The target was GlcG, a bacterial protein, and the binder was a nanobody.

Target sequence: MDRLTLAQASQIVGVALEAAREHGFKPMAVVVLDEAGHLKAAQREDGASMSRVDIAQGKAWASASMGVSSRALLARAKDNPTFFNALSAMNAGKFIPQTGAVVIRNEAGDVLGAVGASGGTGDEDEMICIAGVTAAGLQHG

Starting nanobody: EVQLVESGGGLVQAGESLRLSCAASGSSIEKSYFGWYRQPPGKQREGVAAIVNTDLTTYAESVKGRFAISKANAKNTVYLQMNSLRPEDTAVYYCKVYRGGTSYWGQGTQVTVSS

In silico complex, binder last:
């Protein structure tokens, strides 16, 4: 069975942070979770506030659990805030439907996990996640 | 393997416009992260703009409102429209794509903006 390796997760985190530095974004935290929502790799840059890892993880967890980007989840949350607030509460705050995470997929489209970032704008966070996933030779969703 | 070729650089006066092109060959860049970077004289290379699709773009603060990045998937080409150019924009401009487990860079195109 195809599974996300630590080497792939580490490359995703490293390239995401490299992209953030190259573009001058605010300090970031980046978190990669596997398909069961378990942590594979995470890094927080100097200057990223203490909550950034938890936020990045919650975005990634929401994406992995629902099989869509957290941008898509934000759109759904705007349409049905009562339900999505309940989801976040039910998951002890680990479900964060905000832009800045994407699903990691293999060539066949299977979910391998998700990567999330926090520190910049939602668009900046998502952009560096995509940079990492594509640099690892994987697909994003 | 992807090859990237930049074009459209040159010498212009402050306030003028240029459009840079980055043509990709070897494979499609449709869903890939693509970035424009620049290296000013005597300085480190810095990110200028990036695109995945029309809904996901980003810009350095110094170019917001003046530069626009776009992608023509049918031509496998990414563009950087540079308006209201300033002498500070003088640099070698590079394009970059992440694909197949690595990144690919173009060879660069010189942009020089005189007062």
């Amino acid at each position: 069975m195809d599974r996300l390796t630590l080497a792939q997760a580490s490359q995703i985190v490293g390239v995401a942070l490299e992209a953030a530095r190259e573009h001058g974004f605010k300090p970031m935290a980046v978190v990669v979770l596997d398909e069961a929502g378990h942590l594979k790799a995470a890094q927080r840059e100097d200057g990223a506030s203490m909550s950034r890892v938890d936020i990045a993880q919650g975005k990634a967890w929401a994406s992995a659990s629902m099989g869509v980007s957290s941008r898509a989840l934000l759109a759904r949350a705007k349409d049905n805030p009562t339900f999505f607030n309940a989801l976040s509460a039910m998951n002890a705050g680990k479900f964060i439907p905000q832009t800045g995470a994407v699903v990691i997929r293999n060539e066949a489209g299977d979910v391998l996990g998700a990567v999330g970032a926090s520190g910049g704008t939602g668009d900046e966070d998502e952009m560096i996640c995509i940079a990492g996933v594509t640099a690892a030779g994987l697909q994003h969703g | 393997e992807v090859q990237l070729v930049e074009s459209g650089g040159g010498l212009v006066q402050a306030g003028e416009s240029l459009r840079l092109s980055c043509a990709a060959s070897g494979s499609s860049i449709e869903k890939s992260y693509f970035g424009w970077y620049r290296q000013p004289p005597g300085k480190q290379r810095e990110g200028v703009a990036a695109i995945v699709n029309t809904d996901l773009t980003t810009y350095a603060e110094s170019v917001k409102g003046r530069f626009a990045i776009s992608k023509a998937n049918a031509k496998n080409t990414v563009y950087l429209q540079m308006n209201s150019l300033r002498p500070e924009d003088t640099a070698v401009y590079y394009c970059k794509v992440y694909r197949g487990g690595t990144s690919y860079w173009g060879q660069g195109t010189q942009v020089t903006v005189s007062s």

The site spanned helical target residues E22, H23 and much of D123 to A135, with loop residues F25 and G137 to Q139 alongside. Numbering runs sequentially along each chain, without an antibody scheme, and mutations are always the binder's. All structures and binding outcomes came from a prediction model, and none was measured.

The first mutant was Y33->I + L56->V + G101->L. In CDR1, Y33 hydrogen-bonded to target H23 and lay against M127 and A131. In CDR2, L56 rested on target D123, E126 and M127, while in CDR3 the G101 backbone bonded to target Q11. The model expected binding to fall steeply and could not place the mutant reliably. Losing the tyrosine's ring and hydroxyl may have contributed.

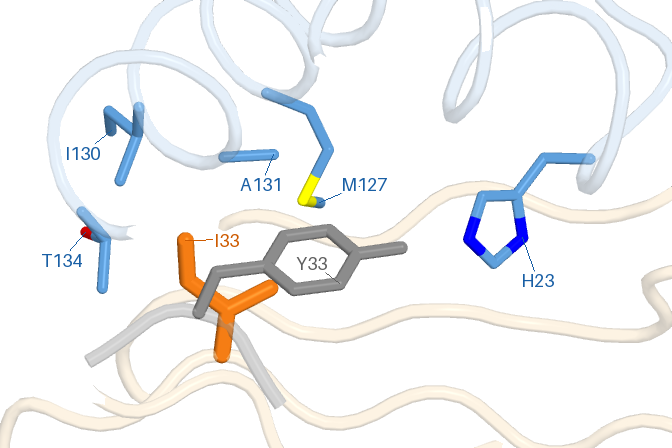
Y33->I near target H23, M127 and A131, with the old side chain gray, the new one orange and target residues blue. Only one of the repeated predictions is pictured each time, with dashes for its possible hydrogen bonds; some don't hold up in repeat predictions, and the text doesn't count them.

S32->A + V52->P + Y98->T + G101->K also began from the starting design. S32 grazed target T134, V52 met I130, Y98 covered V15, A131 and A135, and G101 bonded to Q11. This mutant was predicted to bind far less avidly, with no dependable pose. Proline might have distorted CDR2, and threonine offered much less surface than tyrosine.

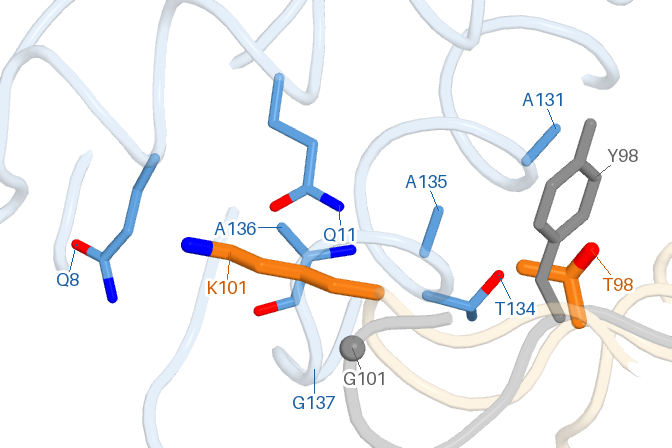
Y98->T + G101->K laid onto the earlier pose, near target Q11, A131 and A135.

Y33->F + L56->D + Y98->F + G100->I altered the same two tyrosines and leucine, plus a glycine skimming target T134 and G137. With these in place, modelled binding was much looser and the pose uncertain. Aspartate beside the target's acidic D123 and E126 was a plausible source of repulsion.

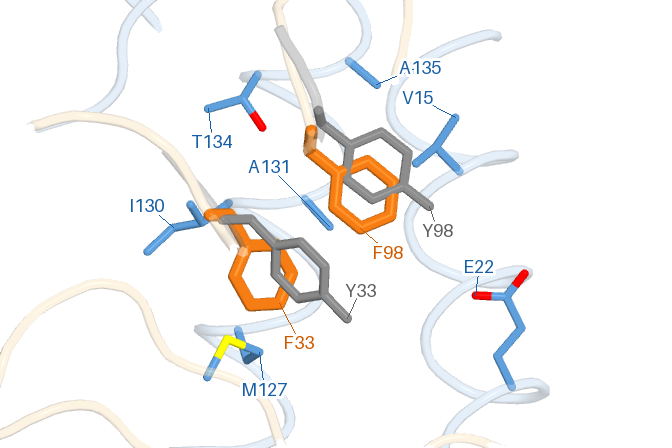
Y98->F + Y33->F laid onto the earlier pose, near target V15, M127 and A131.

S32->A + A50->L + L56->A + G101->N changed both A50 and L56, which shared target M127, along with the serine near T134 and the glycine bonded to Q11. The model expected a large drop in binding and settled on no pose. Leucine may have crowded position 50 while alanine left a gap at 56.

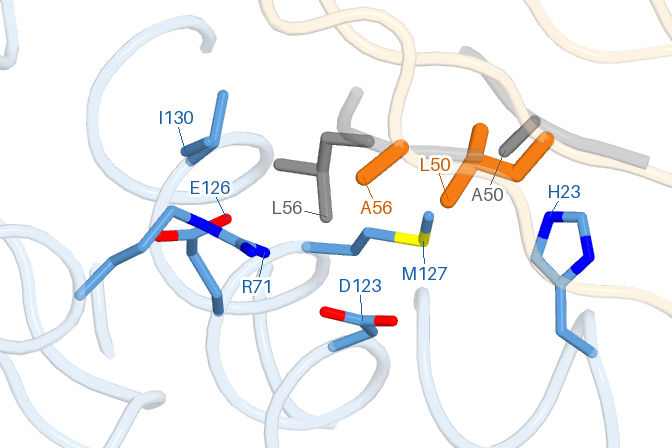
L56->A + A50->L near target D123, E126 and M127.

In T58->V + R99->V + G100->L, the CDR2 threonine had lain against target F25 and M127, while R99 and G100 only brushed T134 or G137. The mutant was predicted to bind more avidly and became the working design. V58 kept the threonine's contacts and added target D123 and E124. V99 and L100 made no lasting contact, and G101 lost its bond to Q11. A methyl in place of the hydroxyl probably suited the nonpolar F25 and M127, though that mutation was not tested alone.

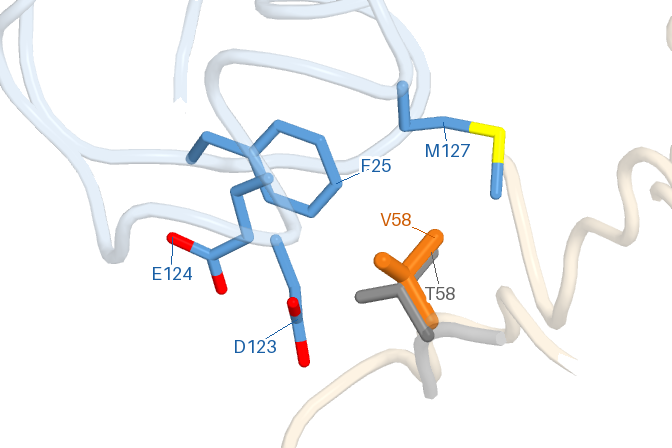
T58->V near target F25, D123, E124 and M127.

D55->E + Y98->L paired a residue lacking steady contact with the tyrosine, which by then covered target V15, A131, T134 and A135. Predicted binding tightened, and both mutations were kept. L98 touched only target A131 and T134, and E55 had no steady partner. G101 gained a backbone-to-backbone hydrogen bond with target T134, while K31 lost its bond to H140. The smaller leucine may have let CDR3 settle differently against the helix.

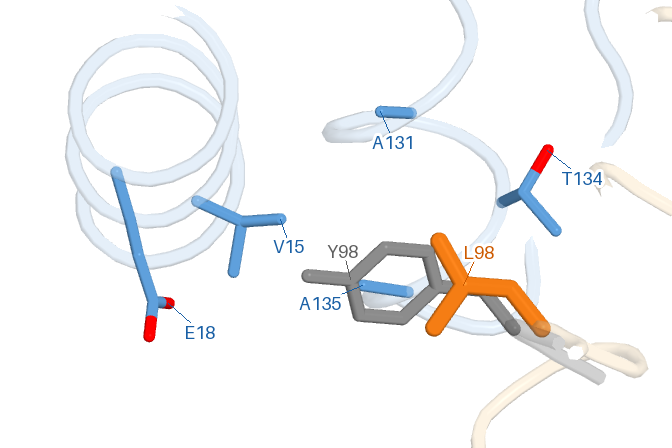
Y98->L near target V15, A131, T134 and A135.

Y33->W + A50->F + L98->I + L100->I enlarged two residues on target M127 and reshaped the leucines on A131 and beside G137. The model expected much weaker binding than for the working design and gave no trustworthy placement. Two larger aromatics may have overfilled the space around M127.

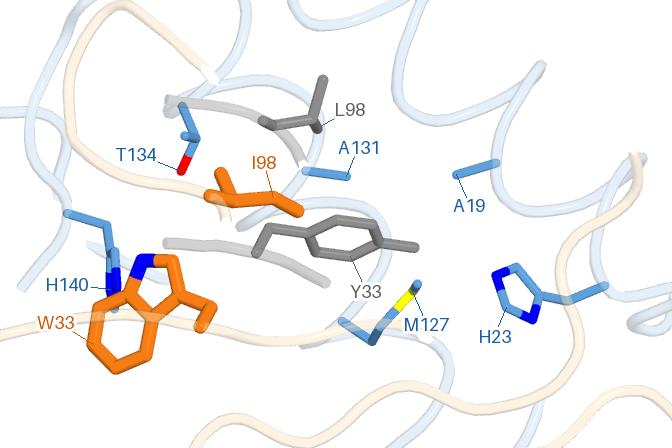
Y33->W + L98->I near target H23, M127, A131 and T134.

Y59->R + G101->A changed a tyrosine at the edge of target F25 and E124, and the glycine bonded to T134. This mutant was predicted to bind less avidly. R59 stayed peripheral, A101 merely skimmed target T134 to G137 without the backbone bond, and L98 came off A131. Even a methyl group may have disturbed a backbone arrangement that glycine allowed.

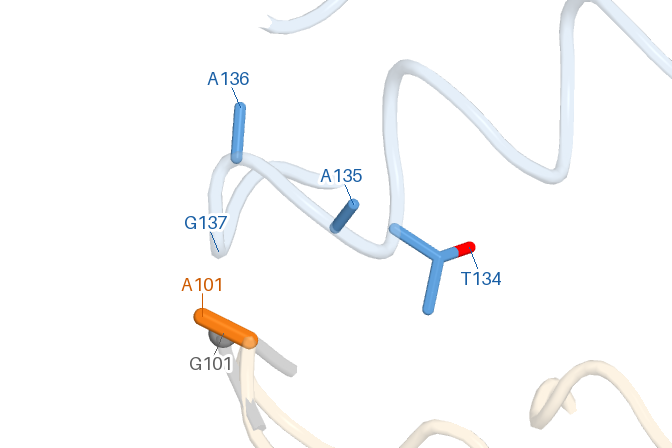
G101->A near target T134, A135, A136 and G137.

I51->L + V52->L involved an isoleucine in faint contact with target M127 and a valine seated on M127 and I130. Modelled binding became far looser, with no reliable pose. Both residues lost their beta branching, which might have helped hold CDR2 in shape.

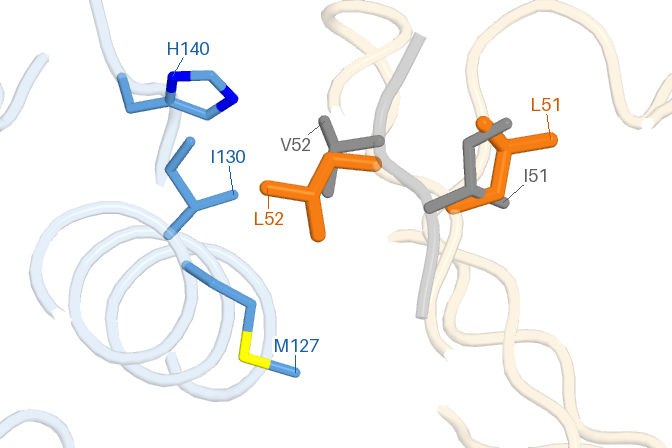
V52->L + I51->L near target M127 and I130.

V52->P + L56->I + V58->F changed CDR2 residues that all leaned on target M127, between I130 and F25. The model expected binding to fall sharply and left the placement unresolved. All three substitutes were nonpolar, suggesting that shape mattered here as well as hydrophobicity.

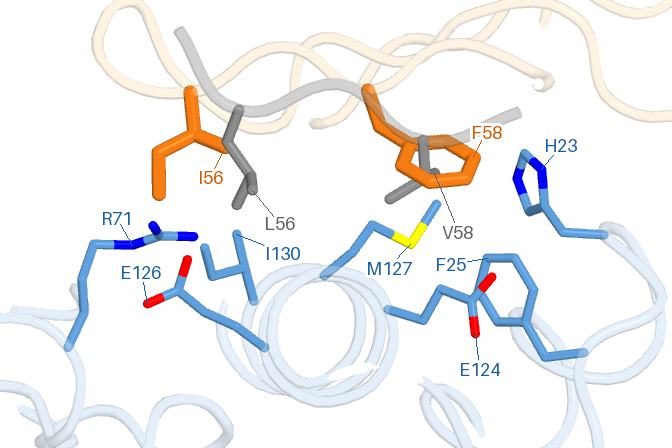
V58->F + L56->I near target F25, E126 and M127.

In A50->V + T102->N, the alanine had touched target M127 and the threonine no longer had a steady partner. The mutant was predicted to bind far more avidly and became the working design. V50 reached target H23 as well as M127, while N102 made no regular contact. Binder Y37 lost its hydrogen bond to target E22, and V52 left M127. Valine plausibly filled a small gap where leucine and phenylalanine had been too large, although none was tested alone.

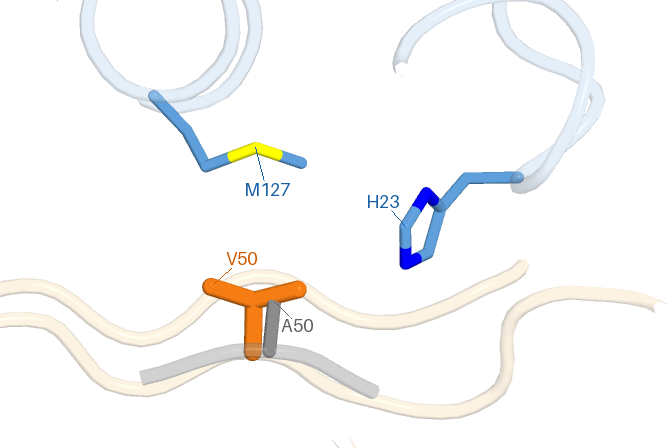
A50->V near target H23 and M127.

Y59->E + L98->V + L100->S altered the tyrosine bordering target F25 and E124, the leucine on A131, T134 and A135, and the leucine now resting on G137. Predicted binding loosened greatly. E59 lost touch with the target, V98 gave up A131 and S100 only grazed G137, though Y33 picked up T134. The shorter CDR3 side chains probably covered too little, and target E124 may have repelled the glutamate.

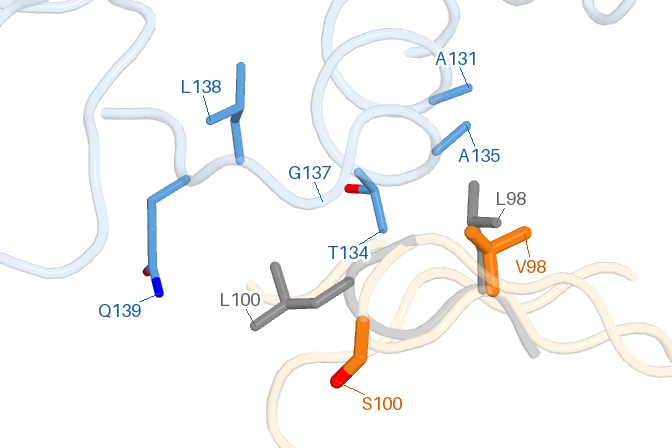
L98->V + L100->S near target A131, T134, A135 and G137.

For Y33->W + L56->V, replacing the tyrosine on target M127 and A131 and the leucine on D123, E126 and M127, the model expected binding to fall a long way. W33 added target I130 and a hydrogen bond to the M127 backbone, but V56 only skimmed R71, D123 and E126, and L98 left A135. Valine's shorter reach may have outweighed any gain, or tryptophan itself may have shifted the fit.

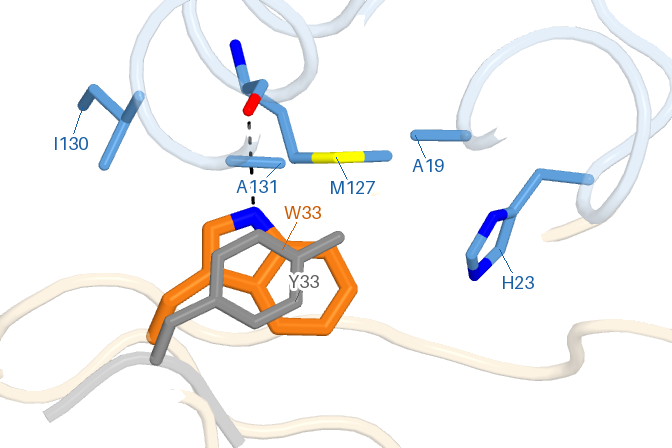
Y33->W near target H23, M127, I130 and A131.

Y33->P + G101->N removed the ring on target M127 and A131 and the glycine bonded to T134. This mutant was predicted to bind much less avidly and could not be placed with confidence. Lost aromatic packing and a more restricted backbone were both plausible causes.

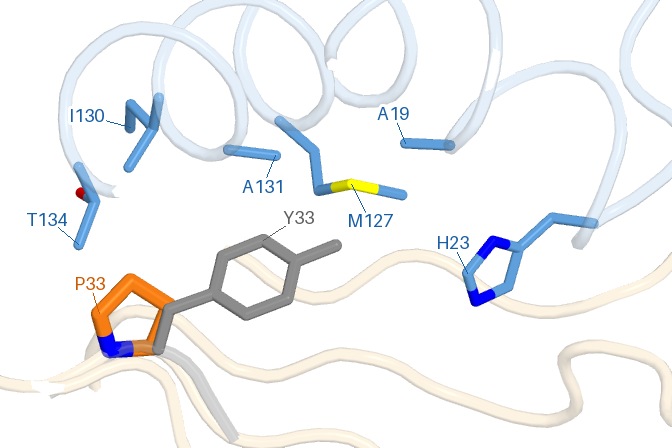
Y33->P laid onto the earlier pose, near target H23, M127 and A131.

L56->F + V58->Q + L100->I changed the CDR2 pair sharing target D123 and M127, and the leucine on G137. Modelled binding was far looser, without a settled pose. A rigid ring and a longer polar side chain may both have fitted poorly around M127.

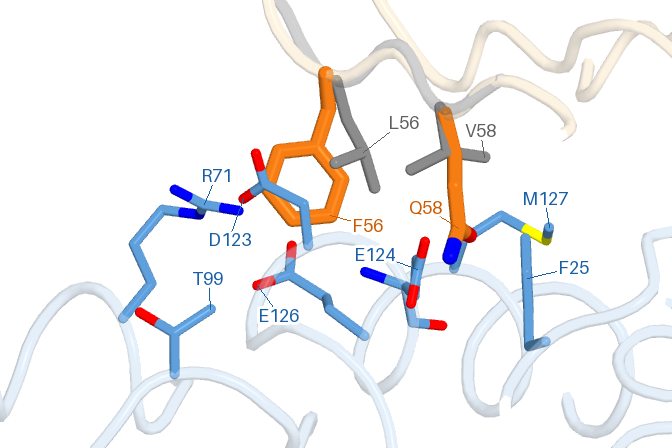
L56->F + V58->Q laid onto the earlier pose, near target F25, D123 and M127.

K31->G + S32->L + F34->V + T57->V combined CDR1 residues that had no steady target contact with a threonine just reaching target D123. The model expected binding to rise, and the mutations were carried forward. The new residues added no contacts, while V52 left target I130 and L98 left A135, so the contacts did not explain the gain.

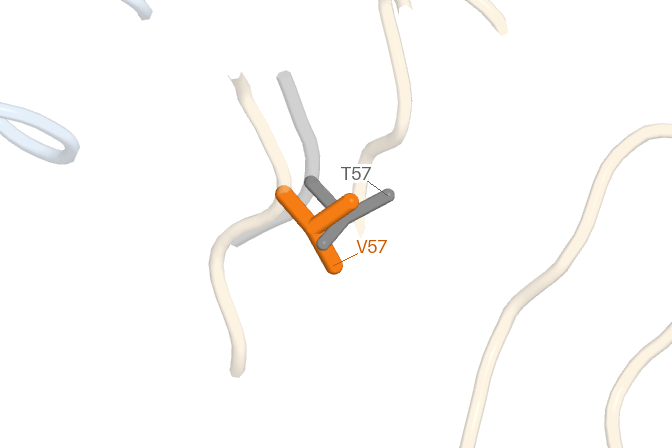
T57->V, with no target residue close enough to be drawn.

That mutant was the best design overall, with a confidently modelled interface and predicted binding far stronger than at the start.

Final nanobody: EVQLVESGGGLVQAGESLRLSCAASGSSIEGLYVGWYRQPPGKQREGVAVIVNTELVVYAESVKGRFAISKANAKNTVYLQMNSLRPEDTAVYYCKVLVLGNSYWGQGTQVTVSS

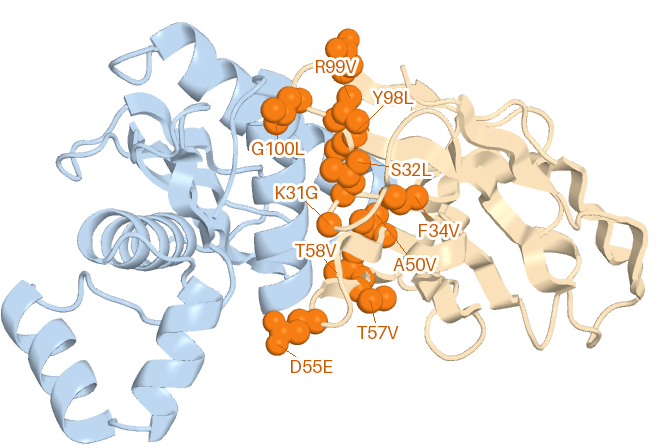
The final complex, with the target pale blue, the binder pale orange and side chains that differ from the start as orange spheres.

The predictions favored a closely fitted, mostly nonpolar surface around target M127, built from tyrosine at binder position 33, valines at 50 and 58, and leucine at 56. Against target A131, T134 and G137, they favored leucines at 98 and 100, with glycine at 101 bonding backbone to backbone with T134. In the final model, framework Y37 lay on target H23 and the G47 backbone bonded to that of E22. K64 formed a salt bridge with target E124, and E55 had a backbone hydrogen bond with R71.

Every mutant that replaced Y33, V52, L56 or G101 was predicted to bind worse, as were those with large residues at 50 or 58, or beta-branched ones at 98 or 100. Because mutations always came in groups, these patterns could not convict any single one. Within that limit, the predictions favored keeping those four residues, avoiding new acids beside target D123, E124 and E126, and filling gaps around M127 with small aliphatic side chains.